A phenylalanine, set beside a proline in a loop, is the most distinctive residue of this site on large ribosomal subunit protein eL30 from the DPANN group. The same loop carries a lysine, and a nearby helix presents two arginines and an aspartate.

Target sequence: MDVNIEIRRAVDTGKVDFGEKQTEKNILKGNGELIIISSNAKKLLKERLEHYSKLSEIPFYEFPGTSNELGSVCGKPFAVSVMTVLNKGKSKIIEIKDTEQTTKKKVTRKNPKKTTKKTVKDK

Starting minibinder sequence: PSEPYRRVERASEDMIEASYMLRRDISDEEYARYFEMELRGNRLIQRILSENYPEIYRDYIAKAPELFAKGNDDETLDRFAEILEEVLRRMQ

Co-folded model of the target and the binder:
Amino acid sequence: MDVNIEIRRAVDTGKVDFGEKQTEKNILKGNGELIIISSNAKKLLKERLEHYSKLSEIPFYEFPGTSNELGSVCGKPFAVSVMTVLNKGKSKIIEIKDTEQTTKKKVTRKNPKKTTKKTVKDK
Amino acid sequence: PSEPYRRVERASEDMIEASYMLRRDISDEEYARYFEMELRGNRLIQRILSENYPEIYRDYIAKAPELFAKGNDDETLDRFAEILEEVLRRMQ
């Protein structure tokens, strides 16, 4: 999955909110399919929003780039430290369902040359 | 018109076109191309304005958060195009 493309697809074809205040309101209301936060967001903000997201059972994802990079990905002329995906639209961004990357137990790729033997014995 | 004006004008046209195309039902390959086109346009506009037109840049950034808080729907993109036209008028 190209995360940058899927984030942009959610912004363009779905429904999102940007910013700390809107995102906190969304989480506390139980609104949202995914929370995305930049890697350089303030530590206390990350901790607080992650806590709220767990309570509201909304997936929480840390974007591996800066807020400037996330803003650019979203097509915005401003930095985006945190955002709410209210509706994924045509995106597959919700398939980033695990905010804690577990060990790579299964790798989904565009070509299934490398499948696990547990699931399918075919290439 | 000045060189910065021409660069912002072209980047604006490319960025807006790409932004509309990214909302259409297009192939993944086309999506990647338009995504890159939009990204480059967006970055170029911000660079030129921040480096050479700080007052225009400040106003541009001040208008953007409220406009874009709801995403990139067609109404938002239409309003964004209007904002970019005003930026270009002020650069003259």

The 92-residue binder faces the target helix with its first two helices, while its second and third meet the target loop. All structures and binding effects described here come from computation rather than measurement. Each candidate is built on, and compared with, the baseline, meaning the best design so far. Target residues are always identified as such; all others belong to the binder.

## Candidate 1: D28E

D28, on helix 2, forms a salt bridge with target R9. With glutamate in its place, predicted affinity is higher, and D28E enters the baseline. E28 makes the same bridge, so the extra methylene may simply let the charges meet more comfortably.

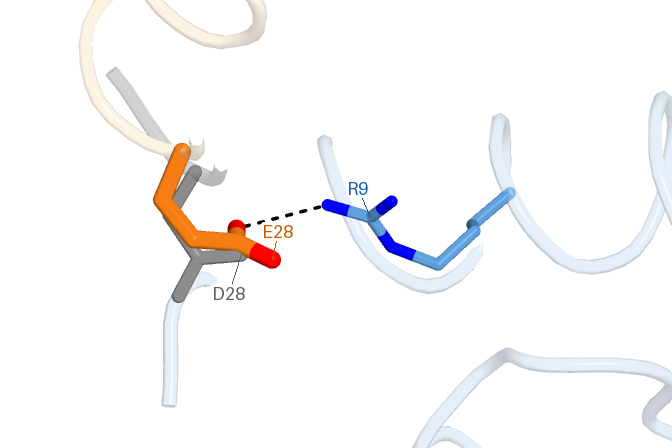
D28E beside target R9, with the old side chain in gray, the new one in orange and the target in blue. Here and below, any dashes link polar atoms that lie close in one sampled model; some don't hold up in repeat predictions, and the text doesn't count them.

## Candidate 2: L22K and F35Y

L22, on helix 1, grazes target R8 and D12, while F35, on helix 2, nestles against target N4, I5, R8 and V73. Predicted affinity is much lower with these replacements, and the baseline stands. No reliable binding arrangement emerges. Both changes add polarity, which could disrupt packing, but their effects cannot be separated.

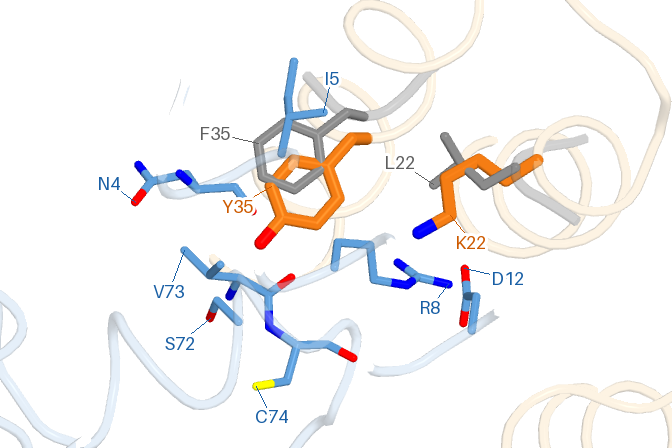
L22K and F35Y overlaid on the baseline pose, near target N4, I5, R8, D12 and V73.

## Candidate 3: F68Y and N72D

F68, on helix 3, lies across target K76, P77 and F78. In the following loop, N72 hydrogen-bonds to target D12 and K76. The pair gives much higher predicted affinity, and both replacements are carried forward.

Y68 keeps the same packing partners, while D72 forms a salt bridge with target K76, a plausible source of gain. Elsewhere, Y31 gains a hydrogen bond to target D12, Q46 loses one to the backbone of target P77, and R23 sits near the like charges of target R8 and K76.

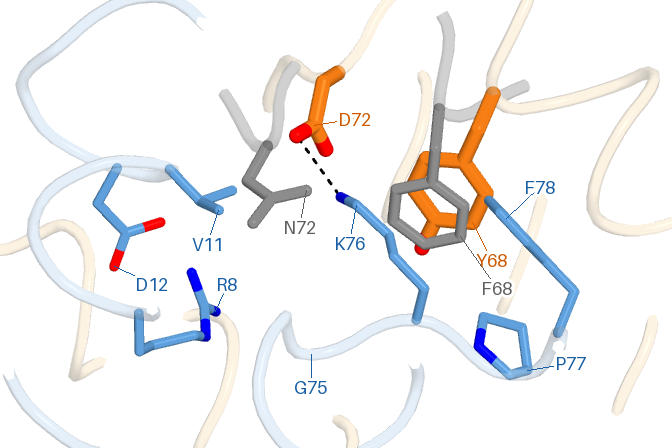
F68Y and N72D with target D12, K76, P77 and F78.

## Candidate 4: E38H and D72E

Two salt bridges are involved here: E38, on helix 2, pairs with target R8, and D72 with target K76. Predicted affinity comes out far lower, so neither replacement stays. H38 hydrogen-bonds to target R8 and touches target G75, but the charge pair is gone. E72 keeps its bridge while approaching the negative charge of target D12. Either change could be costly.

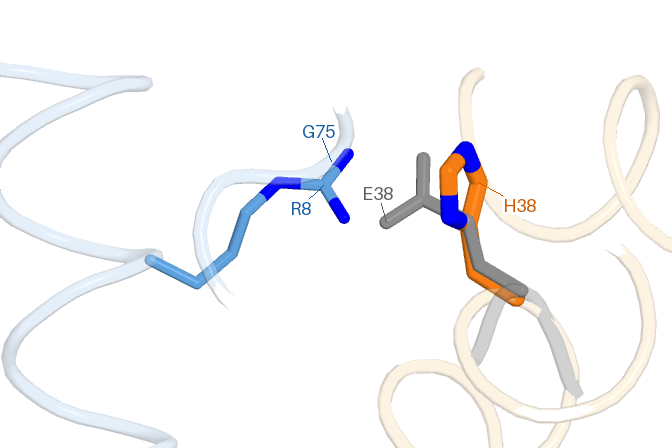
E38H next to target R8 and G75.

## Candidate 5: Y68F

This replacement removes the hydroxyl from Y68, whose ring rests on target K76, P77 and F78. Predicted affinity is lower, and the baseline keeps tyrosine. Phenylalanine touches the same residues, so the contacts do not explain the difference. Because this loss is smaller than the gain in candidate 3, both Y68 and D72 probably contributed there.

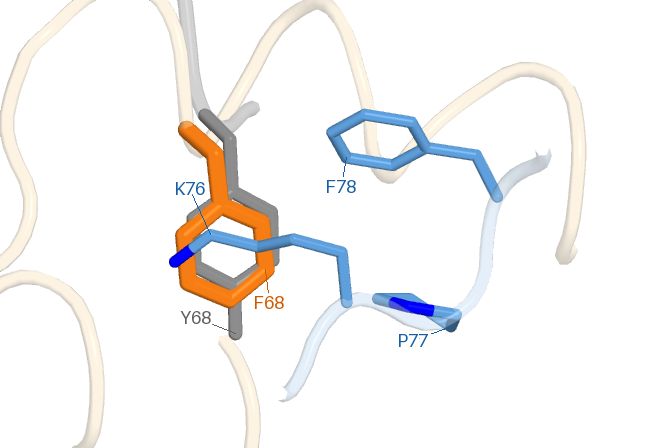
Y68F against target K76, P77 and F78.

## Candidate 6: E38D

E38, the partner of target R8, is shortened by one methylene with its charge intact. The result is much lower predicted affinity, and glutamate stays. D38 still forms the salt bridge, which suggests that charge alone is insufficient and that glutamate's reach allows a better geometry.

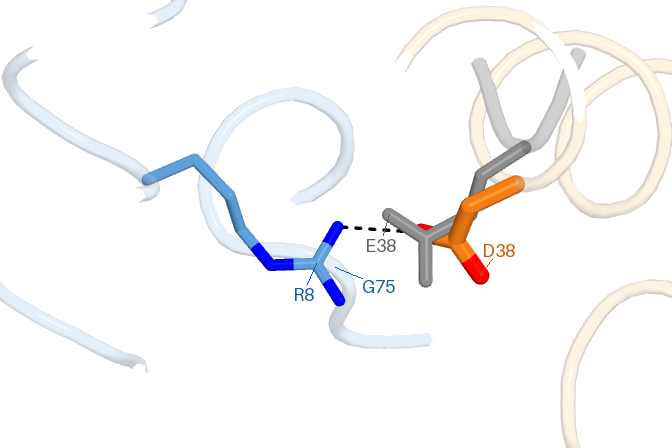
E38D near target R8 and G75.

## Candidate 7: E38R

Here the acid that pairs with target R8 becomes an arginine. Predicted affinity is far lower, leaving the baseline unchanged. The binder cannot be placed with confidence, but repulsion between two arginines where a salt bridge used to be is a likely cause.

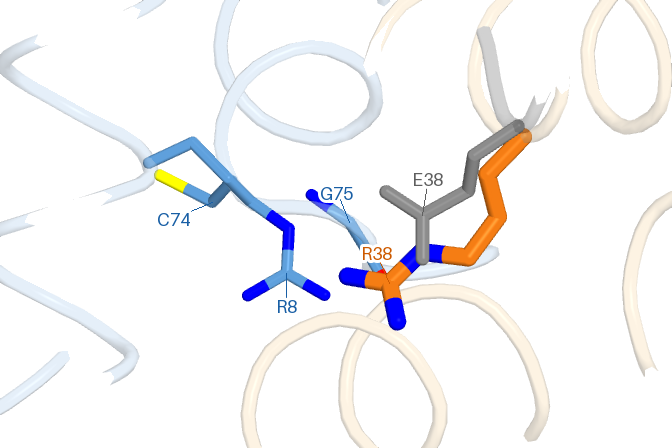
E38R superimposed on the baseline pose, with target R8, C74 and G75.

## Candidate 8: E38L and P65I

Aliphatic side chains replace E38, which bridges to target R8, and P65, which meets target F78 from helix 3. This candidate has much lower predicted affinity and is set aside. The modelled binder adopts a different pose, with L38 on target L28 and I65 on target K29. Losing the charge pair may unseat the original arrangement, though P65I could share responsibility.

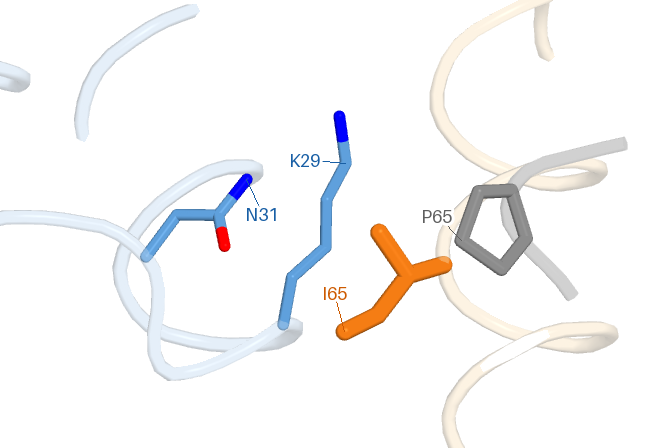
P65I near target K29 and N31, with the baseline binder laid onto the new pose.

## Candidate 9: Y20R

Y20 sits on helix 1 and makes no consistent contact with the target. With arginine there, predicted affinity is lower, so tyrosine remains. R20 finds no steady partner either, and direct contacts offer no explanation. Added positive charge may be unwelcome near a site rich in basic residues.

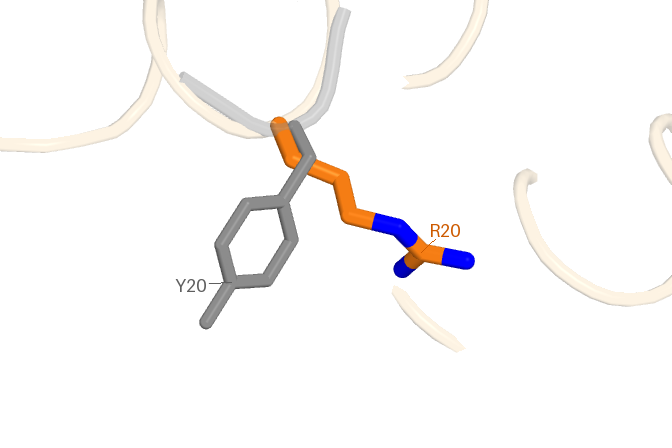
Y20R, with no target residue close enough to be drawn.

## Candidate 10: E38Q and N42Y

E38 pairs with target R8, and N42, one turn along helix 2, hydrogen-bonds to the backbone of target K76. Replacing both leaves predicted affinity much lower, and the baseline holds. There is no dependable pose to inspect. Glutamine has glutamate's length without its charge, and tyrosine may be too bulky beside the target loop; either could matter.

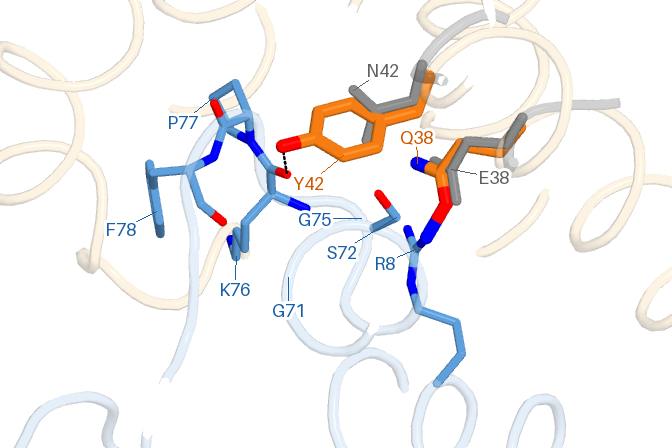
E38Q and N42Y with target R8, S72, G75, K76 and P77.

## Candidate 11: A32E and E38D

A32, on helix 2, only brushes target I5, while E38 holds target R8. Predicted affinity is far lower for this combination, which is dropped. E32 now packs against target I5, D38 retains the bridge, and Q46 regains its hydrogen bond to the backbone of target P77. E38D alone causes a large loss, and these extra contacts evidently do not make up for it.

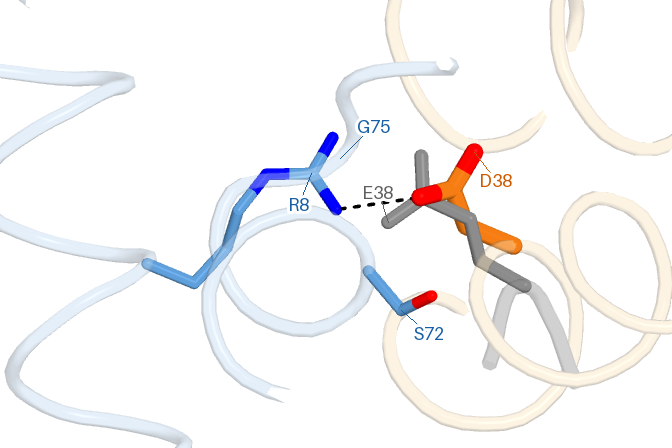
E38D alongside target R8, S72 and G75.

## Candidate 12: I61V and F80Y

I61, on helix 3, lightly touches target P77 and F78, and F80 reaches target P77 from helix 4. These conservative replacements yield much lower predicted affinity, and neither is kept. V61 skims only target P77, which Y80 also still contacts. Less nonpolar surface or an awkwardly placed hydroxyl could disturb the packing around that proline, although the small contact changes hardly explain so large a loss.

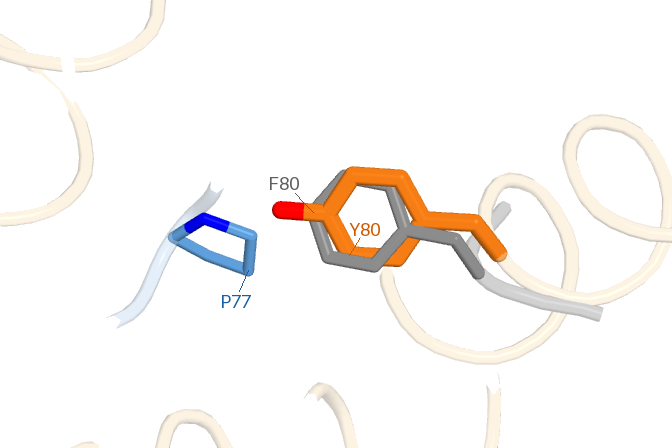
F80Y beside target P77.

## Candidate 13: A81E

A81, on helix 4, has no steady partner on the target. Glutamate makes predicted affinity much lower, so alanine is retained. E81 also lacks a steady target contact, leaving the result unexplained by the interface. One possibility is that a larger, charged side chain upsets the packing of the binder's own helices.

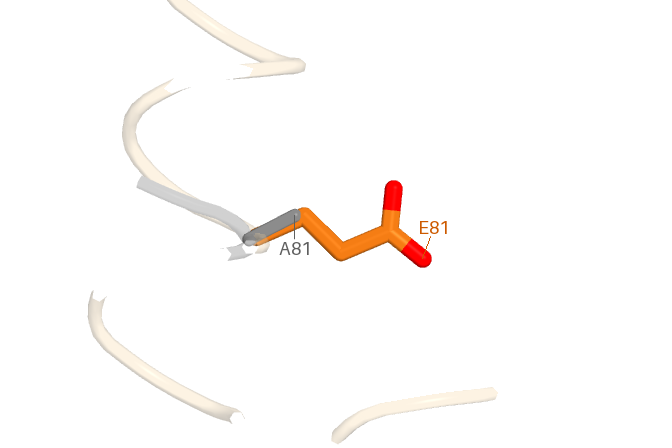
A81E, with no target residue within drawing range.

## Candidate 14: R23P and N42H

R23, on helix 1, lies near the positive charges of target R8 and K76, while N42 hydrogen-bonds to the backbone of target K76. Predicted affinity is lower, and the baseline is unchanged.

P23 makes only glancing contact with target D12. H42 leans on target S72 and K76 without the backbone bond, and D72 loses its salt bridge. These losses, or proline's tendency to distort helices, may outweigh any relief from charge repulsion.

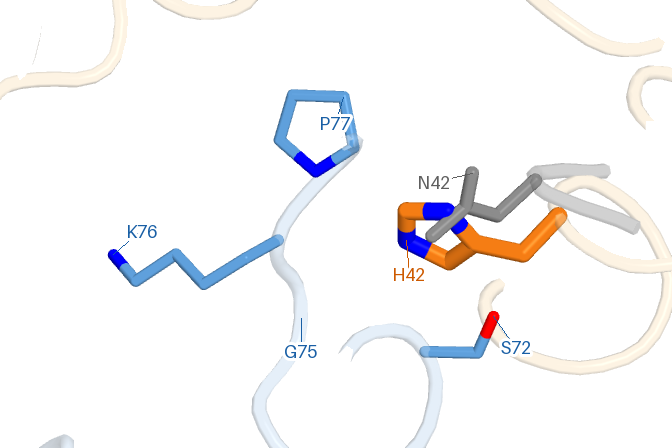
N42H among target S72, G75, K76 and P77.

## Candidate 15: P65F and Y68F

P65 contacts target F78, and Y68 covers target K76, P77 and F78. With phenylalanine at both positions, predicted affinity is higher, and this candidate becomes the baseline.

F65 packs against target F78, and F68 against target K76 and F78. Nearby, I61 settles onto target P77 and F78, and Q46 onto target P77. Since Y68F alone is unfavorable on the same baseline, the gain points to P65F. An aromatic ring probably covers target F78 better, and removing proline may also steady helix 3.

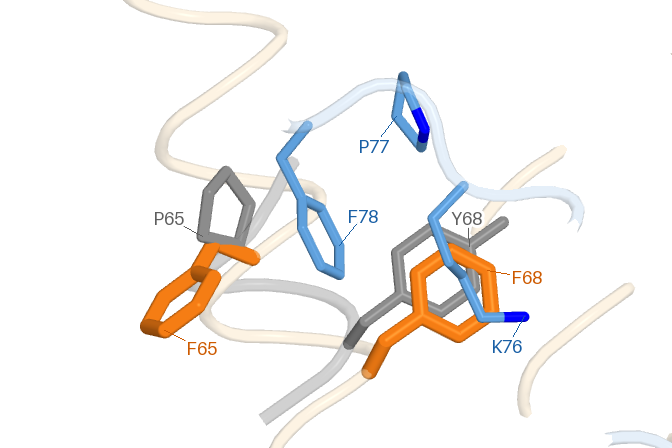
P65F and Y68F around target K76, P77 and F78.

## Candidate 16: E38N and D72N

Neutral amides replace the acids bridging to target R8 and K76; the second of these, D72, also lies near the like charge of target D12. Predicted affinity is much lower, and both acids stay. No trustworthy model of the complex results, but removing two salt bridges at once is a reasonable explanation.

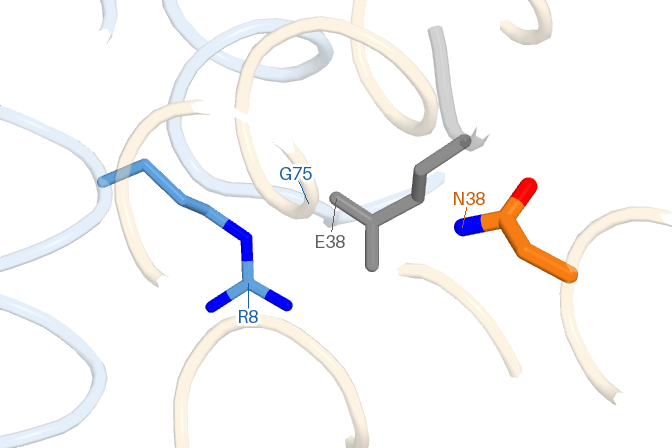
E38N placed on the baseline pose, near target R8 and G75.

## Candidate 17: F35Y and E38D

F35 fits against target N4, I5, R8 and V73, next to the bridge between E38 and target R8. This pair has lower predicted affinity and is not adopted. Y35 loses the contact with target V73, D38 keeps the bridge, and S19 gains a hydrogen bond to target R8. The shorter acid probably contributes again. The loss is milder than for E38D alone, but the baseline has changed, so tyrosine cannot be credited.

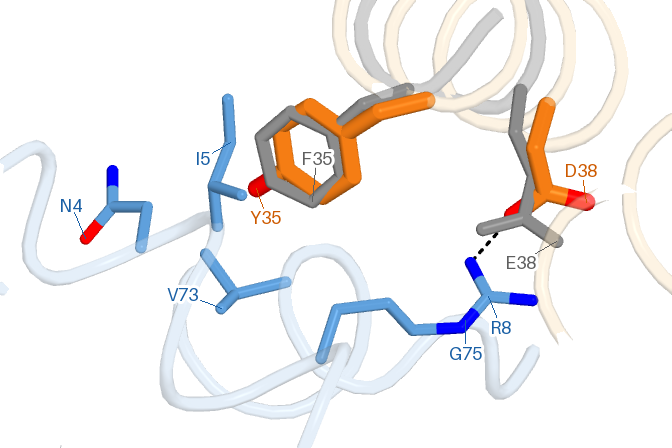
F35Y and E38D with target N4, I5, R8, V73 and G75.

## Candidate 18: L22F and Y31L

L22 rests against target R8. Y31, on helix 2, lies along target I5 and R9 and hydrogen-bonds to the latter's backbone. Predicted affinity ends up far lower, so the baseline stands. F22 touches target R8 and D12, while L31 keeps its packing partners but lacks the hydrogen bond. That missing bond is a plausible cause, though crowding by F22 cannot be excluded.

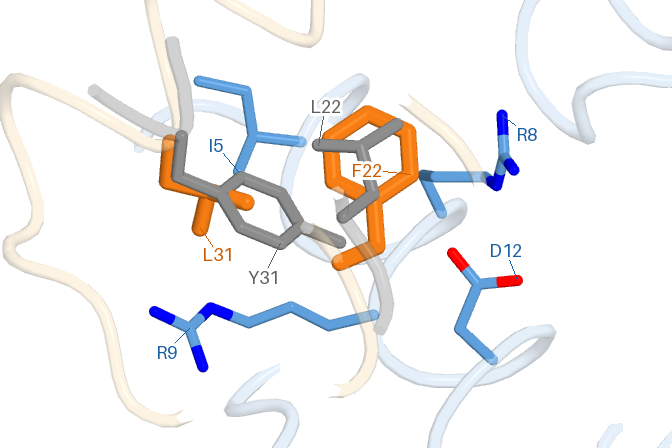
L22F and Y31L facing target I5, R8, R9 and D12.

## The resulting design

The best design overall is candidate 15, with much higher predicted affinity than the start and a confidently modelled interface. It carries D28E, P65F and N72D, with position 68 back at its original phenylalanine.

Final sequence: PSEPYRRVERASEDMIEASYMLRRDISEEEYARYFEMELRGNRLIQRILSENYPEIYRDYIAKAFELFAKGDDDETLDRFAEILEEVLRRMQ

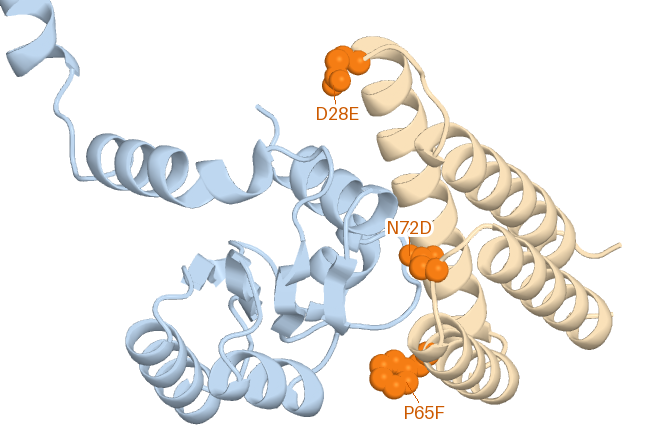
The whole final complex, with the target in pale blue, the binder in pale orange and side chains that differ from the start as orange spheres.

## What this target wants

The predictions favor an acid for each of three basic target residues: E38 for target R8, E28 for target R9 and D72 for target K76. The evidence is strongest at position 38, where every candidate lacking glutamate has lower predicted affinity, even when aspartate preserves the bridge.

Around target P77 and F78, the predictions favor broad nonpolar cover from F65, I61, Y60, F80 and an aromatic ring at 68. Tyrosine is preferred at 68 when position 65 is proline, but is untested alongside F65. On the target helix, F35 and L22 supply packing, and Y31 adds a backbone hydrogen bond, as N42 does at the target loop. Support for these four, and for I61 and F80, comes only from paired replacements.

The predictions argue against shortening, neutralizing or reversing the charge of E38 and, less directly, against giving up those backbone hydrogen bonds. They also disfavor arginine at 20 and glutamate at 81, so a position without a steady target contact should not be assumed free to change.